Side-chain changes in an antibody Fv against CyaY

The site on CyaY, an iron-sulfur cluster assembly protein from Azotobacter vinelandii, asks a binder to cover nonpolar surface while satisfying the polar groups scattered through it. It consists mostly of strands, where isoleucine, tryptophan, alanine and glycine lie among glutamines and a histidine, and nearby loops add both positive and negative charge.

Target sequence: MSLTEARFHELIDDLQQNVEDVFEDSDLDVDLENSAGVLSVRFENGSQLILSRQEPLRQLWLAARSGGFHFDYDEAGGRWICDASGDSLGELLARVTLEQIGEELEFPEL

Starting Fv: VH: QVTLVESGGGVVQPGRSLRLSCAFSGFSLSTSAVGVGWIRQAPGKGLEWVAHIYWDDDKYYNPALKSRFTISRDNSKNTLYLQMNSLRAEDTAVYFCARIYWSNDFLFDYWGQGTTVTVSS VL: DIQMTQSPSFLSASVGDRVSITCKASQDIKRYVAWYQQKPGKAPKLLIYYASYLQSGVPDRFSGSGSGTDFTLTISSLQPEDFATYYCQQYYSYPWTFGQGTKLEIK

The predicted pose of the binder on its target:
């Protein structure tokens, strides 16, 4: 069963807040911006992560240094799952953060 | 106002080396989620991905070319390079420089006009 | 390597026609396909990405569809400027690979 529009935006708002909280609670000096439903995390080295919502497909898109990743929400597992690899959003965020800035961060179930 | 301009093509003998340049403007490789790359097209043939590089110097190569071709950049000059060694007749092609950008799912959204490399004896 | 096979290789059509070009991947590539247009002597131009997203500035008579292994580019009403060679490209895995091209000519 596909997500309703309202449910989709609620889930995206929640995940973006969780990601903001992880970076805000860290020792890292990052610039967080959430504008027009797009979350940007900019690191000291100039790299960034961009989390945007793609409503027609009910997807979250993550743009990272290493590429673009597309996530569908798995209602049964309560997590966002990459359509290409099967990794969760939390796993991919931890991996790309480590790749981009060398820091090991833990993300909640996402 | 994104532009890319290739140069450095020409006629060379097999076994020689050639370095291509791509001068770009309207964007910078100091911005994350941006890259530039090379795609080539042999006469009368289709497109072949050669290599690309991201703002952080992360590089990806076509495995068939990786042993002979090296991609690099100079951010201070907004210039991308392709060093081509041990050239062969099958490397004869137009070489295009193109931008990769996050908002187009990291696909080649802006292209230069290409520079022609001819490898013949 | 993932092979991309286009059909037809050559297509003759008239202005105003609806035309479709297909691309078949040698394995499941989800929606990771792009379409490019190339006119003689010019660089390719990105038309479609992620199977169905229209690139900015591309006329809406162009559309893309499909997932898995079978993909289609459709031009709903062919215009004189649409006569070109069209390429699909997969970007599901490295190396990125293109179809062999479909040349669309005026009848």
């Amino acid at each position: 069963m596909s997500l309703t529009e309202a449910r989709f935006h609620e889930l995206i708002d929640d995940l973006q807040q969780n990601v903001e909280d992880v970076f805000e609670d860290s020792d890292l000096d990052v610039d967080l911006e959430n504008s027009a439903g797009v979350l940007s995390v900019r690191f000291e080295n100039g790299s960034q992560l961009i989390l945007s919502r793609q409503e027609p497909l009910r997807q979250l898109w993550l743009a990272a240094r290493s590429g673009g990743f597309h996530f569908d929400y798995d209602e049964a597992g309560g997590r966002w799952i990459c359509d290409a690899s099967g990794d969760s959003l939390g796993e991919l965020l931890a991996r790309v953060t480590l790749e981009q800035i060398g820091e090991e961060l833990e993300f909640p179930e996402l | 106002q994104v532009t890319l301009v290739e140069s450095g093509g020409g006629v060379v003998q097999p076994g020689r080396s050639l370095r291509l340049s791509c001068a770009f403007s309207g964007f910078s490789l100091s911005t994350s989620a941006v890259g530039v790359g090379w795609i080539r097209q042999a006469p009368g043939k289709g497109l072949e991905w050669v290599a690309h590089i991201y703002w952080d110097d992360d590089k990806y190569y076509n495995p068939a070319l990786k042993s002979r071709f090296t991609i690099s950049r100079d951010n201070s000059k907004n210039t991308l390079y392709l060093q081509m060694n041990s050239l062969r007749a099958e490397d004869t092609a137009v070489y295009f420089c193109a931008r990769i950008y996050w908002s187009n799912d990291f696909l080649f959204d802006y292209w230069g006009q290409g520079t022609t490399v001819t490898v013949s004896s | 390597d993932i092979q991309m096979t286009q059909s037809p290789s050559f297509l003759s059509a008239s202005v105003g026609d609806r035309v479709s070009i297909t691309c078949k991947a040698s394995q499941d590539i989800k929606r990771y396909v792009a379409w490019y247009q190339q006119k003689p002597g010019k660089a390719p131009k990105l038309l479609i990405y992620y199977a169905s997203y229209l690139q900015s500035g591309v006329p809406d008579r162009f559309s893309g569809s499909g997932s898995g292994t079978d993909f289609t580019l459709t031009i709903s009403s062919l215009q004189p400027e649409d006569f070109a060679t069209y390429y699909c490209q997969q970007y599901y895995s490295y190396p990125w690979t293109f179809g062999q091209g479909t040349k669309l000519e005026i009848k």

All structures and outcomes here are computed predictions, and none has been tested experimentally. Numbering is sequential along each chain. Binder residues carry the label VH or VL, and unlabelled residues belong to CyaY. Each round modifies the incumbent, the best design so far.

Round 1 combines VH D56E, VL Y53W and VL Y94T. VH D56, in CDR-H2, lies against R65 and forms a salt bridge with it. VL Y53, in CDR-L2, rests on Q54, L57 and W61, while VL Y94, in CDR-L3, has no stable contact. The variant is predicted to bind far less avidly than the starting design, which remains the incumbent. It cannot be placed reliably on the target, so there are no new contacts to explain the loss.

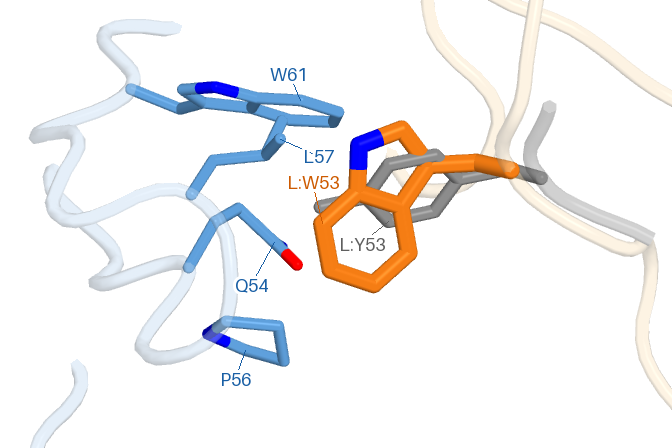
VL Y53W is shown near Q54, P56, L57 and W61, with the old side chain gray, the new one orange and target residues blue. In every panel, a dashed line is a polar contact in that particular model; the text follows the consensus of the predictions, so the two can differ.

Round 2 applies only VH D56E, at the R65 salt bridge, and VL Y94T, away from the contacts. On this prediction, the pair would make binding stronger, and both are carried forward. The longer glutamate keeps the salt bridge and VL T94 stays free of the target, so the contacts do not show which helps. The comparison does trace the round 1 loss to VL Y53W, whose indole is probably too bulky for that position.

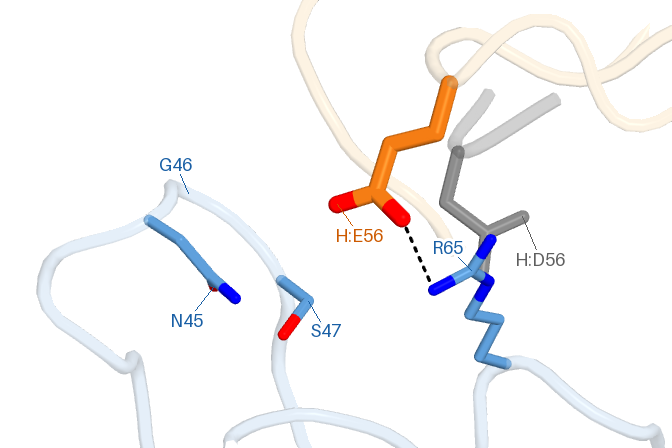
VH D56E is shown with N45, G46, S47 and R65.

Round 3 makes VH S32D, the framework change VH A64S and the reversion VL T94Y. Of the old residues, only VH S32 in CDR-H1 engages the target, touching S47 and hydrogen bonding to the Q48 backbone. Evaluated in the model, the set neither helps nor hurts binding and is dropped. VH D32 gains a salt bridge with R42 while VH D58 loses one with R65, among other shifts that may cancel.

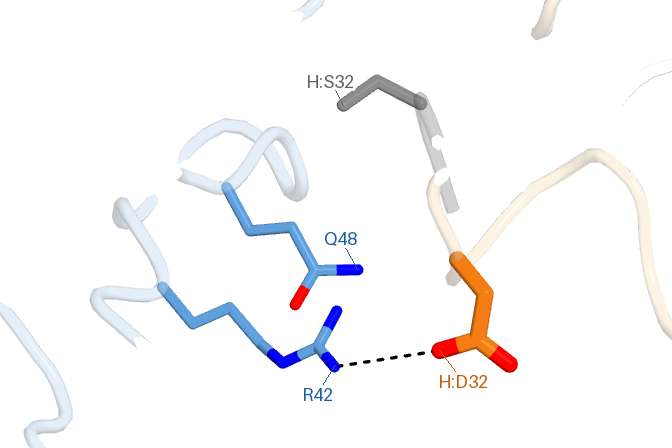
VH S32D is shown near R42 and Q48, with the old binder superimposed on the new pose.

Round 4 tests VH S103Q, at a CDR-H3 serine with no persistent contact. The variant is expected to bind more avidly than the incumbent and replaces it. The glutamine does not engage CyaY either, although VH W55 now rests against G46. Any benefit is presumably indirect.

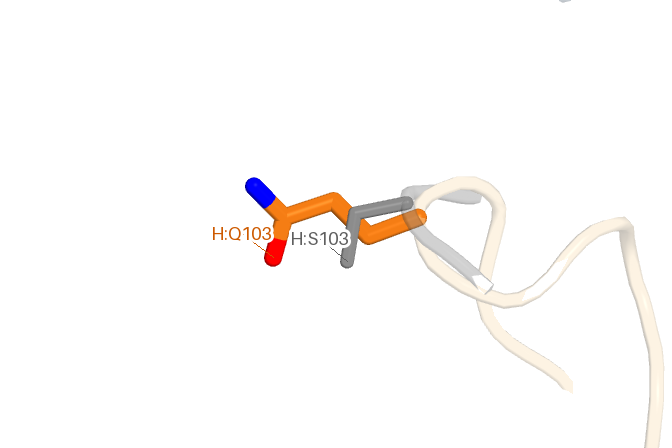
VH S103Q is shown with no target residue close enough to draw.

Round 5 combines VH S32N, VH H52L and VH Y101T. The serine touches S47 and hydrogen bonds to Q48, whereas the CDR-H2 histidine and CDR-H3 tyrosine have no regular target partner. On this prediction, binding would be no different, and the incumbent stays. VH N32 bonds to the G46 backbone and lies against S47 and Q48. New contacts from VH Y54 to A64, R65 and S66 may offset the loss of the VH E56 salt bridge.

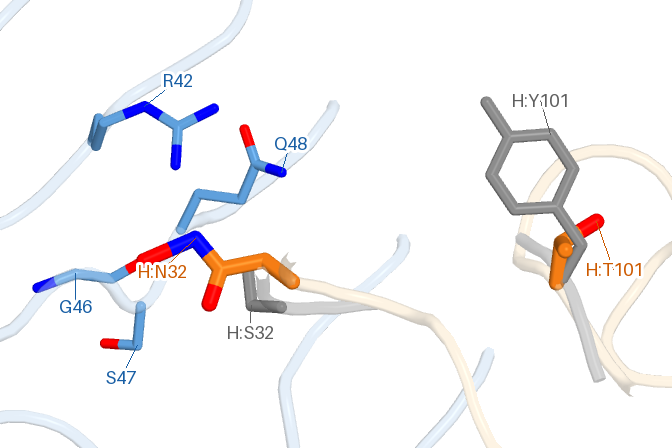
VH S32N and VH Y101T are shown with R42, G46, S47 and Q48.

Round 6 pairs VH A33Y in CDR-H1 with VL Y32F in CDR-L1. The alanine only grazes I50, while the tyrosine hydrogen bonds to H70 and D83 and lies against both and A84. In the model, the pair neither helps nor hurts binding and is not kept. VH Y33 spreads over Q48, I50, A63, A64 and R65, bonding to the backbone of Q48 and R65. VL F32, lacking the hydroxyl, retains only its packing against H70. A gain on one chain may therefore mask a loss on the other.

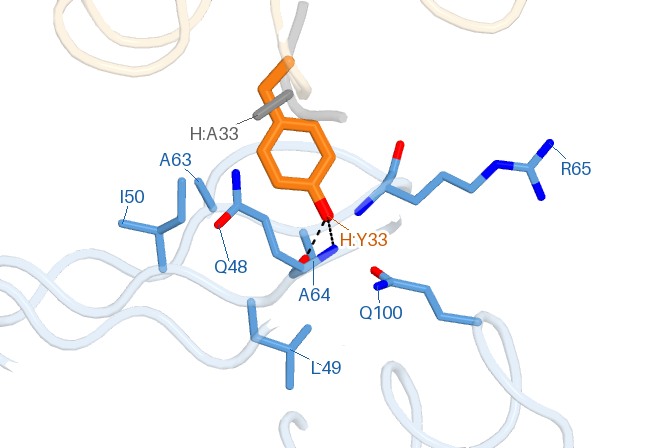
VH A33Y is shown with Q48, I50, A63, A64 and R65.

Round 7 makes VH D57G in CDR-H2 together with VH Y101T, and neither old residue holds a contact. The variant is predicted to bind about as well as the incumbent, which is retained. Neither new residue engages the target. VH W102 gains packing against V38 and S52, perhaps balancing the loss of the VH E56 salt bridge and of VH S32 contacts with S47 and the Q48 backbone.

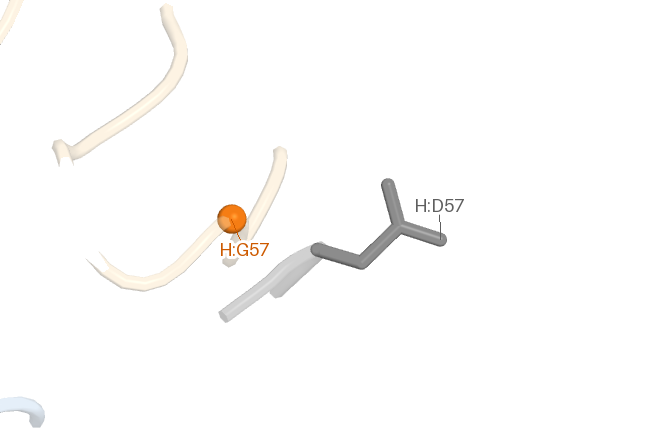
VH D57G is shown without target residues, none being near enough.

Round 8 combines VH T31D in CDR-H1, VH H52L and the reversion VH Q103S, all at positions without stable contacts. On this prediction, the changes would make binding stronger, and all three enter the incumbent. Only VH D31 meets the target, through a hydrogen bond to Q48, while some packing against G46 and A63 is lost elsewhere. A carboxylate is a good acceptor for a glutamine amide, which makes this bond a plausible source of the gain, although the change is not isolated.

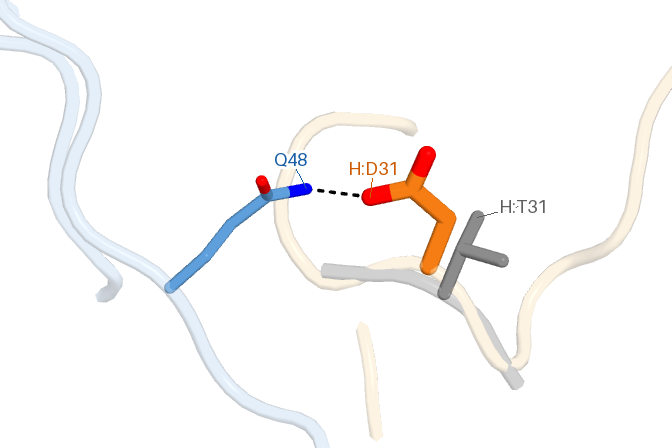
VH T31D is shown beside Q48.

Round 9 tests VH F106L in CDR-H3, where the phenylalanine covers A63, G67 and G68. Evaluated in the model, the change hurts binding severely and is rejected. The leucine reaches only G67. Alanine and glycine leave the strand backbone exposed, and a flat ring probably covers such a surface much better than a smaller, branched side chain.

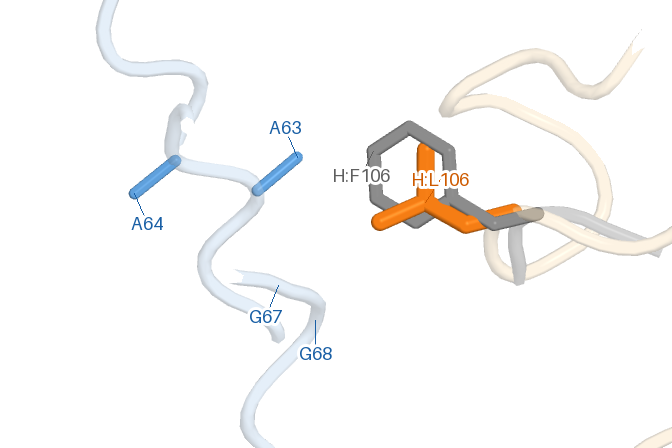
VH F106L is shown with A63, A64, G67 and G68.

Round 10 makes VH D31T, VH A33V and VH Y101T. The aspartate bonds to Q48, the alanine brushes Q48 and I50, and the tyrosine has no lasting contact. The variant is expected to bind far less avidly than the incumbent and is discarded. VH V33 rests against Q48, but VH T31 loses the hydrogen bond, and VH S32, VH W55 and VH D105 each lose some packing. The missing bond may contribute, though the three effects cannot be separated here.

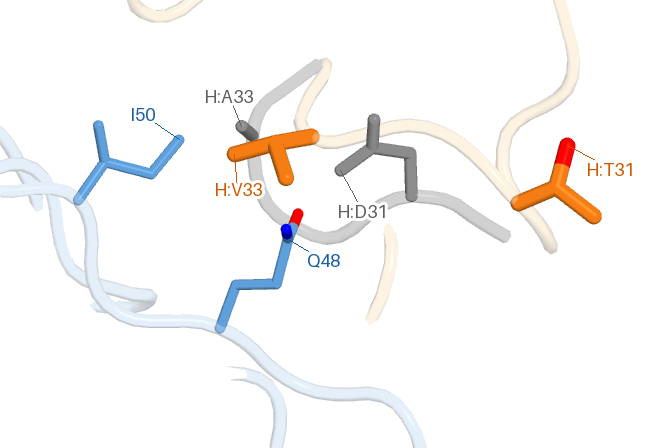
VH A33V and VH D31T are shown with Q48 and I50.

Round 11 tests VH W55F in CDR-H2, where the tryptophan lies against S47 and R65. On this prediction, binding would be essentially unchanged, so the tryptophan stays. The phenylalanine keeps both partners and adds A64 and Q100, suggesting that either aromatic ring can serve.

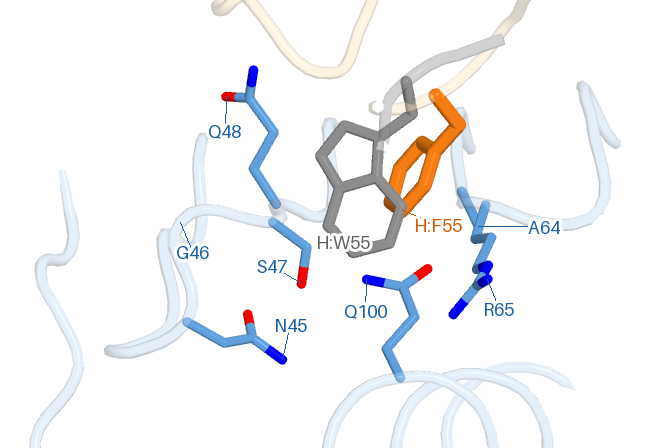
VH W55F is shown with S47, A64, R65, Q100 and neighbouring target residues.

Round 12 makes VH A33V alone, replacing the alanine that lightly touches Q48 and I50. In the model, the change helps binding, and it is carried forward. The valine now sits against I50, where its extra methyl groups probably fill a small nonpolar gap. Valine here is thus not enough to explain the round 10 loss.

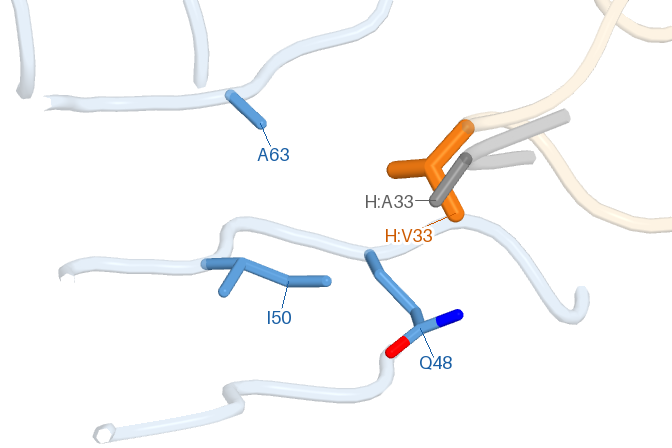
VH A33V is shown with Q48, I50 and A63.

Round 13 combines VH D31T, VH L52H and VH Y101T. Of the old residues, only the aspartate has a target partner, Q48. The variant is predicted to bind less avidly than the incumbent and is set aside. VH T31 merely skims R42 and Q48, the other two make no stable contact, and VH W55 leaves R65. Rounds 10 and 13 share VH D31T and VH Y101T, but the latter also appears in two neutral variants, so losing the aspartate is the likelier cause.

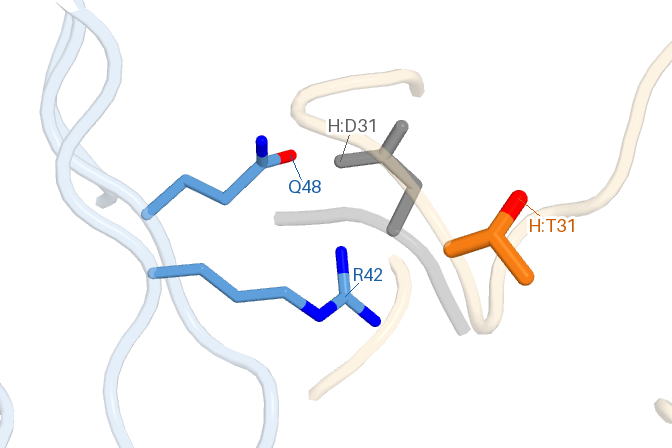
VH D31T is shown with R42 and Q48.

Round 14 tests VL Y92L in CDR-L3, where the tyrosine has only marginal contact with A84. On this prediction, the change would make binding no different, and it is not adopted. The leucine meets A84 just as lightly, which suggests that the ring contributes little.

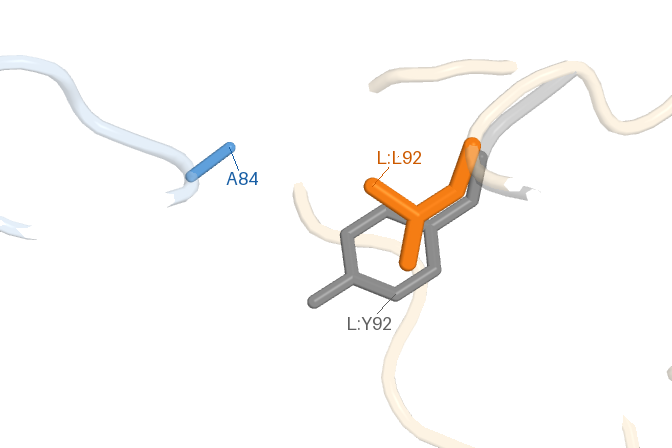
VL Y92L is shown near A84.

The best design overall is the incumbent from round 12. It carries VH T31D, VH A33V, VH H52L, VH D56E and VL Y94T, has a confidently modelled interface, and is predicted to bind far more strongly than the starting Fv.

Final Fv: VH: QVTLVESGGGVVQPGRSLRLSCAFSGFSLSDSVVGVGWIRQAPGKGLEWVALIYWEDDKYYNPALKSRFTISRDNSKNTLYLQMNSLRAEDTAVYFCARIYWSNDFLFDYWGQGTTVTVSS VL: DIQMTQSPSFLSASVGDRVSITCKASQDIKRYVAWYQQKPGKAPKLLIYYASYLQSGVPDRFSGSGSGTDFTLTISSLQPEDFATYYCQQYYSTPWTFGQGTKLEIK

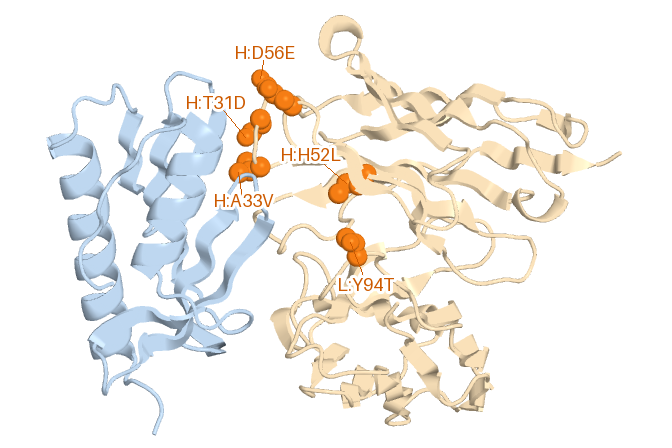
The final complex is shown with CyaY in pale blue, the binder in pale orange and side chains that differ from the start as orange spheres.

The predictions favor a binder that covers the strands of CyaY with aromatic rings and supplies partners for the polar groups around them. VH F106 covers A63, G67 and G68, while VH V33 and VH W102 provide nonpolar contact with I50. VL Y49, VL Y50 and VL Y53 gather around W61. Among the polar contacts, VL Y32 bonds to H70 and D83, VL Y50 to Q59 and D83, and VH D105 to H70, although none of these three is varied alone. Q48 appears best served by an acceptor such as VH D31, with VH S32 bonding to its backbone. R65 takes aromatic packing and an acidic partner from CDR-H2, and in the final model that partner is VH D58 rather than VH E56.

The predictions tolerate phenylalanine in place of VH W55, leucine in place of VL Y92 and, alongside other changes, aspartate or asparagine in place of VH S32. They disfavor replacing the ring of VH F106 with leucine, enlarging VL Y53 to tryptophan and, less certainly, giving up the carboxylate of VH D31.